# A minibinder against a phospholipase/carboxylesterase/thioesterase domain

The target was a phospholipase/carboxylesterase/thioesterase domain-containing protein from the bacterial candidate phyla, and the binder was a helical miniprotein of 85 residues.

Target sequence: MASDFPTKKGIHKMTLTLENENMMRYAIYIPKSYSPERAVPLIIALHYGGRVTPYYGKAFLEILIEPALKDLSAIIVAPDCPAGRWDNPKSESAVIQLLDNIKNHYAIDDKKVVLTGFSMGGIGTWYIAARHPELFSAAIPISATASTEDISMIKDIPLYVIHSKDDEVIPYKPVQAIVEQLKSREYPVEIIILNDITHYETYRFVGPLKKAIPWLKKIWER

Starting binder sequence: SEAEALARLVMELRRQESDEIRAAFVAFVRRMGDSIPYREVVKAVTDEYARRLGLGDSPADRADDNAFKIFITNSYYRAQLEAAQ

Computed backbone of the complex, before any changes:
Amino acid sequence: MASDFPTKKGIHKMTLTLENENMMRYAIYIPKSYSPERAVPLIIALHYGGRVTPYYGKAFLEILIEPALKDLSAIIVAPDCPAGRWDNPKSESAVIQLLDNIKNHYAIDDKKVVLTGFSMGGIGTWYIAARHPELFSAAIPISATASTEDISMIKDIPLYVIHSKDDEVIPYKPVQAIVEQLKSREYPVEIIILNDITHYETYRFVGPLKKAIPWLKKIWER
Amino acid sequence: SEAEALARLVMELRRQESDEIRAAFVAFVRRMGDSIPYREVVKAVTDEYARRLGLGDSPADRADDNAFKIFITNSYYRAQLEAAQ
Repeated sequence: MASDFPTKKGIHKMTLTLENENMMRYAIYIPKSYSPERAVPLIIALHYGGRVTPYYGKAFLEILIEPALKDLSAIIVAPDCPAGRWDNPKSESAVIQLLDNIKNHYAIDDKKVVLTGFSMGGIGTWYIAARHPELFSAAIPISATASTEDISMIKDIPLYVIHSKDDEVIPYKPVQAIVEQLKSREYPVEIIILNDITHYETYRFVGPLKKAIPWLKKIWER
Repeated sequence: SEAEALARLVMELRRQESDEIRAAFVAFVRRMGDSIPYREVVKAVTDEYARRLGLGDSPADRADDNAFKIFITNSYYRAQLEAAQ
């Protein structure tokens, strides 16, 4: 019998019926050691922009998020963007519905929920984390900027920001300035500045993202 | 060129699921090996994409161009990994 909510290790194609009756595709990574008797961390991963083909989030999960973060032994979900961009109320609502659905069907440690994303998904990471300080223990926006509204709203969620100096689409200096502004408020934020990596080389972010694992573990030990 | 032929194939397949596009890249990589540097393939594919769609400098066109570059760059990398199996 095929399960609607797989527990076998690996990456599975899934769908979620949203409250508006639309179907949202997502990929789920089940860690090797997953057992319903032991709560695990949850990572929600928001893909870069572009024409959203079926399971676009799965491709993102496979190229960056799973290879970087698999050692966390977390469940990882990567939805297809339902509304063109992640930084809007419709996409925000869909991410929250996905989060709730996963918590209802898997043993998730509510104190270890992480939001991450790249480019458009990193912009979405800022947007959603700023509006839901109670839902996430950490946020990791990659190759992305935040709006002035996001900066004014963000609270309680530690941030791990990753950006390349050589990003030709989203310049790093404004992102660095945002982080400096947050640090001046004593906000818990780290920024990792990379060199020689273009905006388009998403796979080259695997190593840098993997280095967030010790940082996450420190956050979770608090 | 082989890279331009691949670009046309990818554009034909893009409306389909990404698995079909990935399979096309794997087949291409297995056939070509390292005979063409990947940056030349990516450039040729992205230039062909922009030319065929008539992409200009509007914010929407730039966003579409950037997303396609991300897709192609990462698809080629994945194809190289799969072809090495």

The site on the target included a glycine-rich loop (Y48, G49, G50, R51, T53), a helix bearing Y56, E62 and I63, and a largely aromatic stretch from H199 to Y203. The starting binder laid its fourth helix across this surface, with Y38 and R39 reaching in from helix 3. All structures and effects described here came from computer prediction, and none was confirmed by experiment.

## D64→E

D64→E was evaluated for its effect on binding, and the prediction was favorable. The binder's D64, in helix 4, had no lasting contact with the target, whereas glutamate just reached the target's R51. The extra methylene probably brought the negative charge nearer that arginine. This mutant became the current lead.

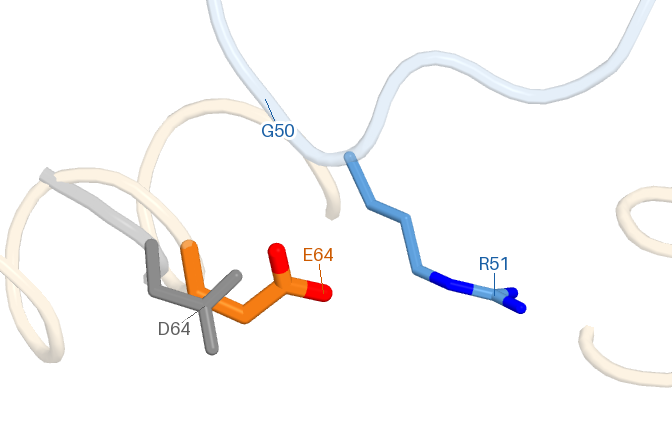
D64→E near the target's G50 and R51, with the old side chain gray, the new one orange and target residues blue. Dashes in these pictures mark polar contacts in a single prediction; some don't hold up in repeat predictions, and the text doesn't count them.

## Y38→S

With Y38→S, the binder was predicted to bind about as well as the current lead. The tyrosine had packed against the target's E201 and hydrogen-bonded to E201 and Y203, and serine kept none of this. Those contacts apparently added little in this pose. The edit was not kept.

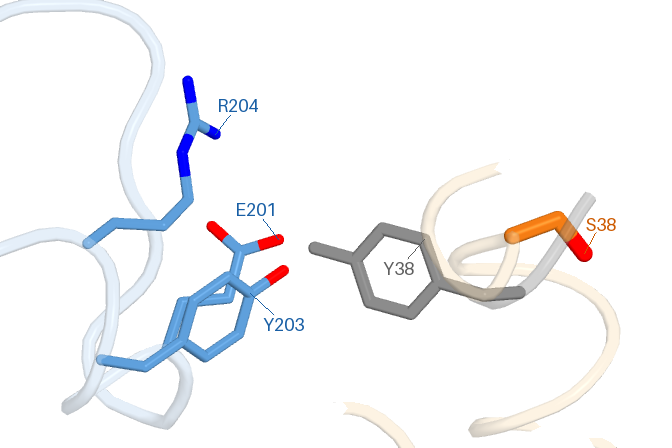
Y38→S with the target's E201, Y203 and R204.

## K69→Y

For the K69→Y mutant, predicted affinity declined sharply. The lysine, in helix 4, had rested against the target's Y200, and with tyrosine the binder could not be placed reliably. A flexible chain may lie along that ring where a second, rigid ring cannot. Lysine stayed.

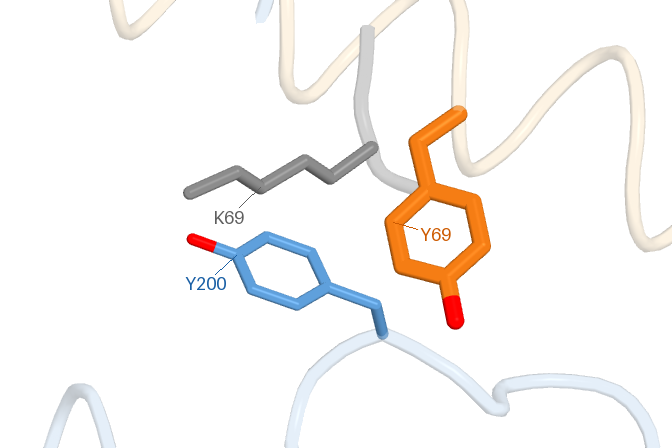
K69→Y beside the target's Y200.

## R39→I

Next came R39→I, a mutant predicted to bind about as tightly as the current lead. Isoleucine gave up the arginine's salt bridges to the target's D196 and E201 and its hydrogen bond to the D196 backbone, but also removed a positive charge near the target's R204. The pose shifted, and the binder's E64 gained a hydrogen bond to the R51 backbone. Gains and losses may have cancelled, and the lead was unchanged.

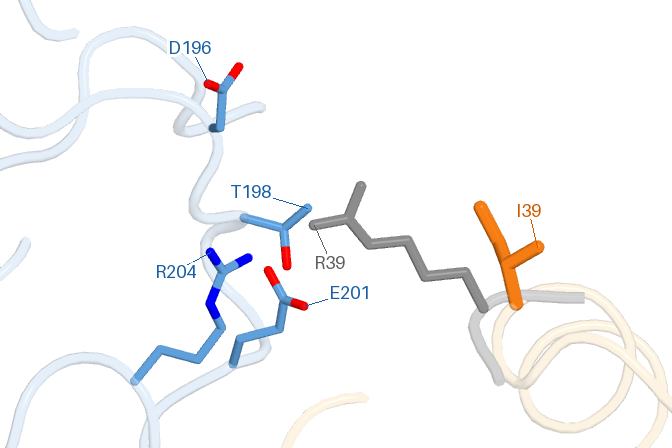
R39→I with the target's D196, T198, E201 and R204.

## A67→V

Predicted engagement of the target by the A67→V mutant waned greatly. The alanine, in helix 4, had sat against the target's G50, and valine left no dependable model of the complex. Glycine lets a helix approach the backbone closely, so a branched side chain probably lacked room. Alanine was retained.

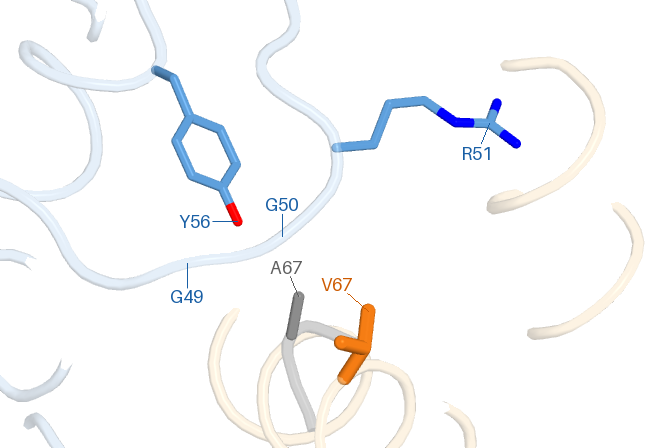
A67→V with the target's G49, G50, R51 and Y56.

## I70→D

Introducing I70→D gave much looser predicted binding. The isoleucine, in helix 4, had packed against the target's Y48 and Y200, and the aspartate mutant found no convincing placement. Burying a carboxylate among aromatic rings would cost both its hydration and the hydrophobic contact. The edit was dropped.

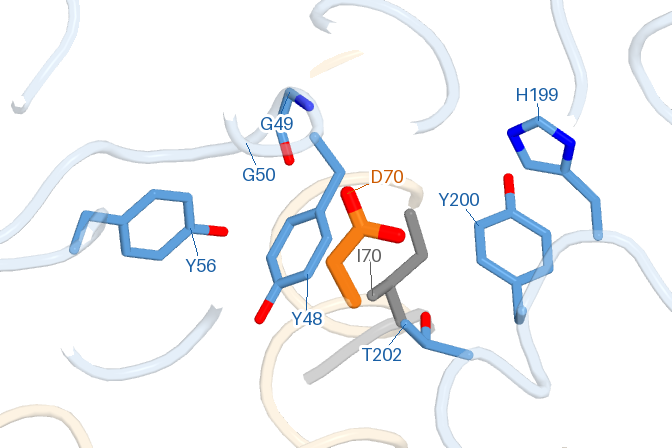
I70→D among the target's Y48, G49, G50, Y56, H199, Y200 and T202.

## F71→R

When F71→R was evaluated, the computed call was strongly favorable. The phenylalanine, in helix 4, had made no sustained target contact, and arginine only grazed the target's T53 and Y56. However, the pose shifted. The binder's Q16 gained a backbone hydrogen bond to the target's T53, and its E17 a salt bridge to the target's K13.

In exchange, the binder's R39 left D196 and R204, and its R15 approached the like-charged R51. The benefit plausibly came from the new seating more than from the arginine's own contacts. This mutant became the current lead.

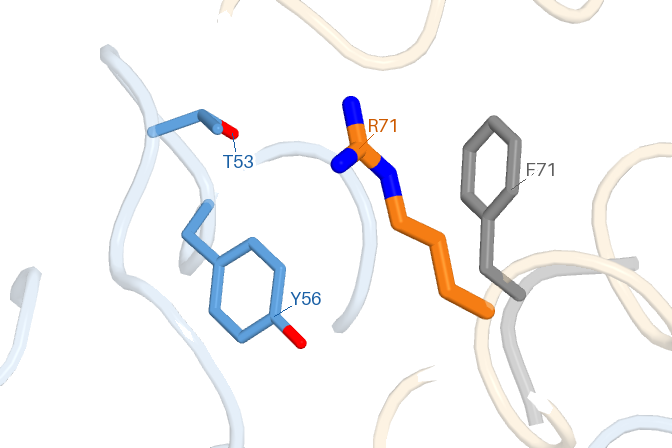
F71→R near the target's T53 and Y56.

## R71→Q

Once R71→Q was made, the binder was expected to bind far worse. Glutamine packed on the target's Y56 more closely than arginine had, yet the binder's Q16 lost its bond to T53 and its N66 lost contact with the target's V169. Since neither phenylalanine nor glutamine matched arginine, its charge or reach may have supported the new seating. Arginine remained.

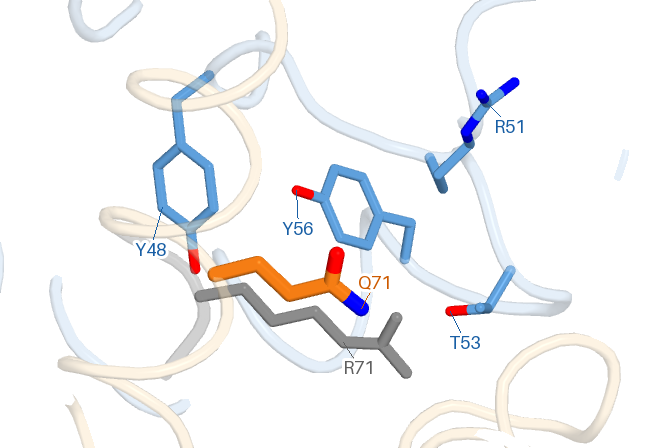
R71→Q with the target's Y48, R51, T53 and Y56.

## A67→I

For the A67→I mutant, computed affinity fell steeply. The binder's alanine now lay against the target's G49, and isoleucine yielded no trustworthy pose. As with valine, the likely cause was crowding against the glycine loop, and the edit was discarded.

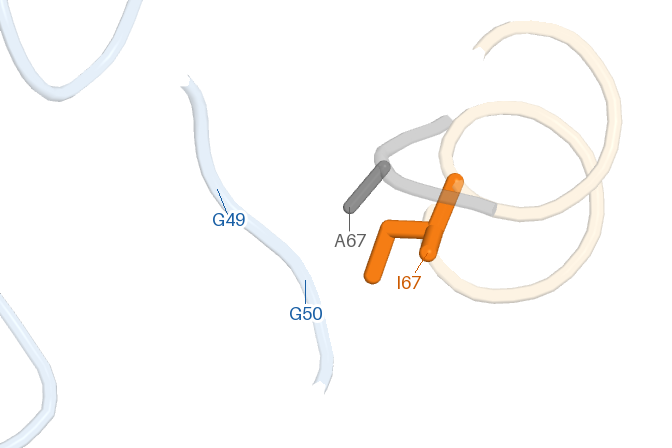
A67→I facing the target's G49 and G50.

## E17→V

The next edit, E17→V, produced a far looser predicted binder than the current lead. From a binder loop, the glutamate had formed a salt bridge with the target's K13 and packed on P54, while valine did neither. The binder also lost the bond from Q16 to T53 and a salt bridge from its D19 to the target's K58. The glutamate seemed to hold this whole segment in place, and it was kept.

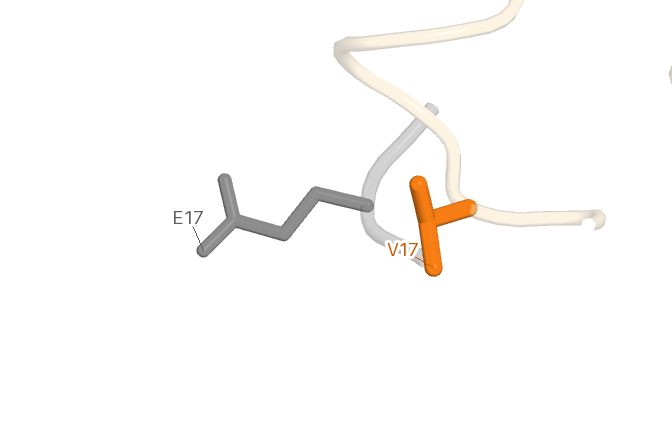
E17→V, with the old binder laid onto the new pose and no target residue close enough to draw.

## I36→V

Modelled engagement by the I36→V mutant intensified. Neither residue at this binder loop position made steady contact with the target. The binder's R15 no longer sat near the target's R51, which may have eased repulsion, but the contacts did not explain how the edit brought this about. This mutant became the current lead.

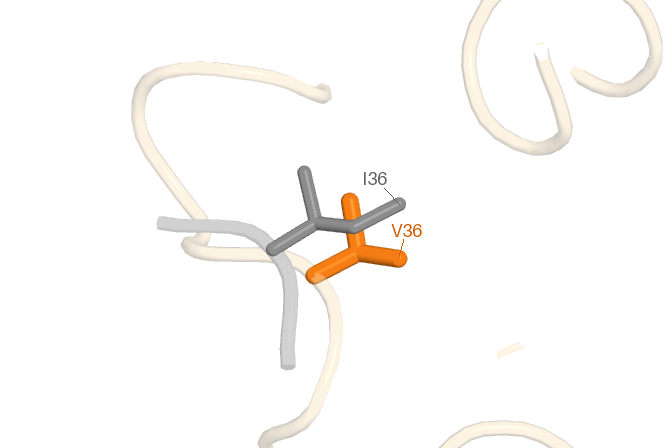
I36→V, with no target residue close enough to draw.

## Y38→T

Introducing Y38→T led to much weaker predicted binding. By now the tyrosine only brushed the target's E201 and Y203, and threonine brushed Y203 alone. The pose moved, so that the binder's R39 paired with D196 and E201 while its Q16 and E17 lost their hold on T53, K13 and P54. The edit was not adopted.

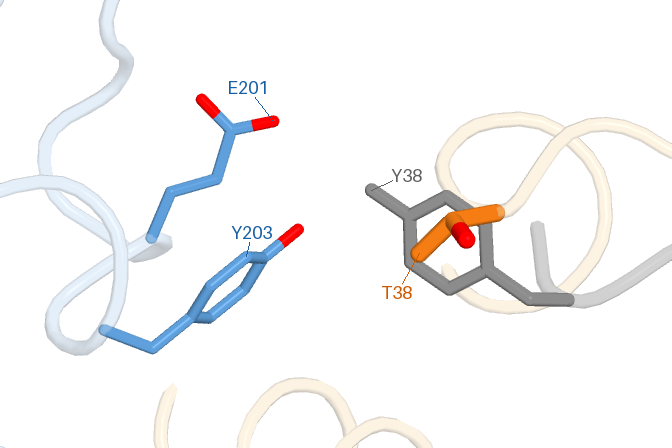
Y38→T with the target's E201 and Y203.

## Y38→M

Y38→M was evaluated in turn, and the prediction was strongly unfavorable. Methionine packed on the target's Y203, which tyrosine had only skimmed, but the binder again shifted, engaging R39 and releasing Q16 and E17. Serine had been tolerated before those loop contacts formed, so tyrosine perhaps mattered only for maintaining the later pose. It stayed in the lead.

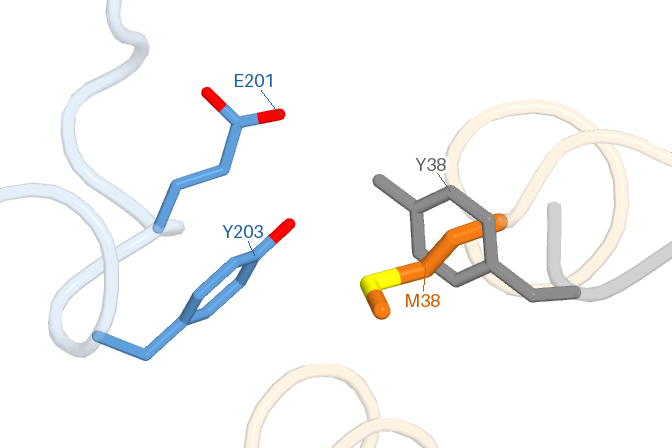
Y38→M with the target's E201 and Y203.

## E64→V

With E64→V, the binder was predicted to bind much worse. In this lead the glutamate packed against the target's R51 and formed a salt bridge with it. Valine lost both interactions, and the binder's R15 returned to the vicinity of R51. Together with the aspartate result, this suggested a need for both negative charge and length. Glutamate was retained.

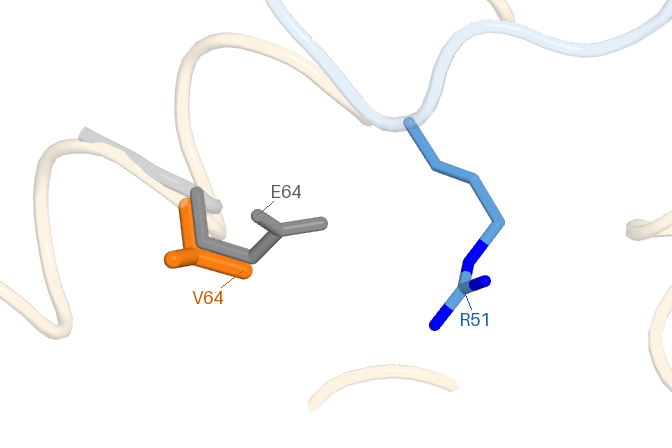
E64→V beside the target's R51.

## D47→S

For the D47→S mutant, predicted affinity held about steady. Neither side chain at this position in binder helix 3 made lasting contact with the target, consistent with the lack of effect. The edit was not carried forward.

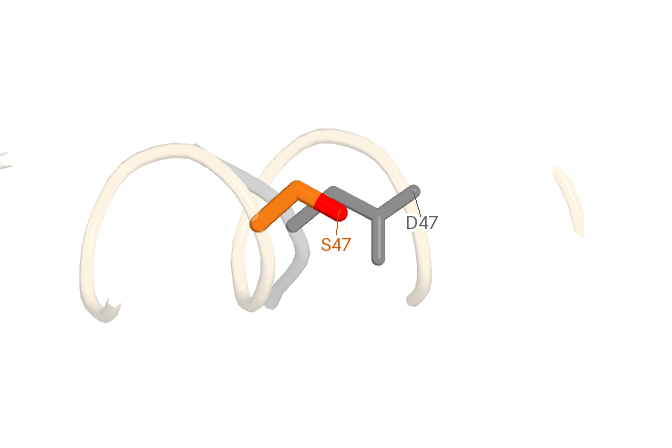
D47→S, with no target residue close enough to draw.

## What the predictions favored

The best design carried D64→E, F71→R and I36→V. Its interface was modelled with confidence, and it was predicted to bind far better than the starting design.

Final binder sequence: SEAEALARLVMELRRQESDEIRAAFVAFVRRMGDSVPYREVVKAVTDEYARRLGLGDSPADRAEDNAFKIRITNSYYRAQLEAAQ

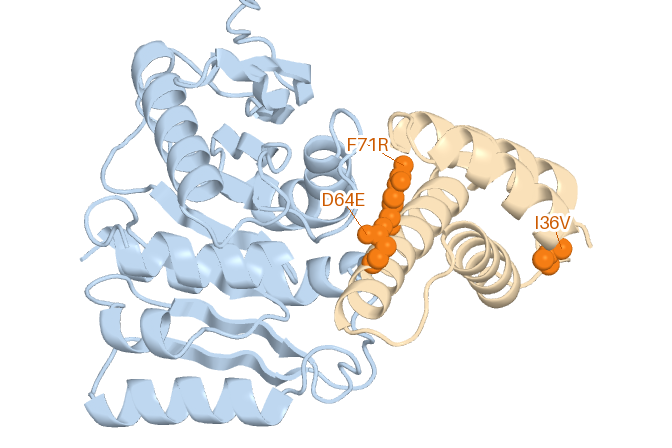
The final complex, with the target pale blue, the binder pale orange and side chains that differ from the start as orange spheres.

Binder helix 4 carried the interface. The predictions favored a small residue at 67 against the target's glycines, a hydrophobic one at 70 among Y48, H199 and Y200, and lysine over tyrosine at 69. The binder's N66 and T73 also lay on Y200, its N74 hydrogen-bonded to T202 and the neighboring backbone, its Y77 packed on Y203, and its R78 paired with E62, although none of these was varied.

Around that core, the predictions favored glutamate at binder positions 64 and 17, opposite the target's R51 and K13. They also preferred arginine at 71, tyrosine at 38 and valine at 36, probably for indirect effects. They disfavored bulk at 67, a buried acid at 70, and edits that released the binder's Q16 and E17 from the target, even when new salt bridges formed elsewhere.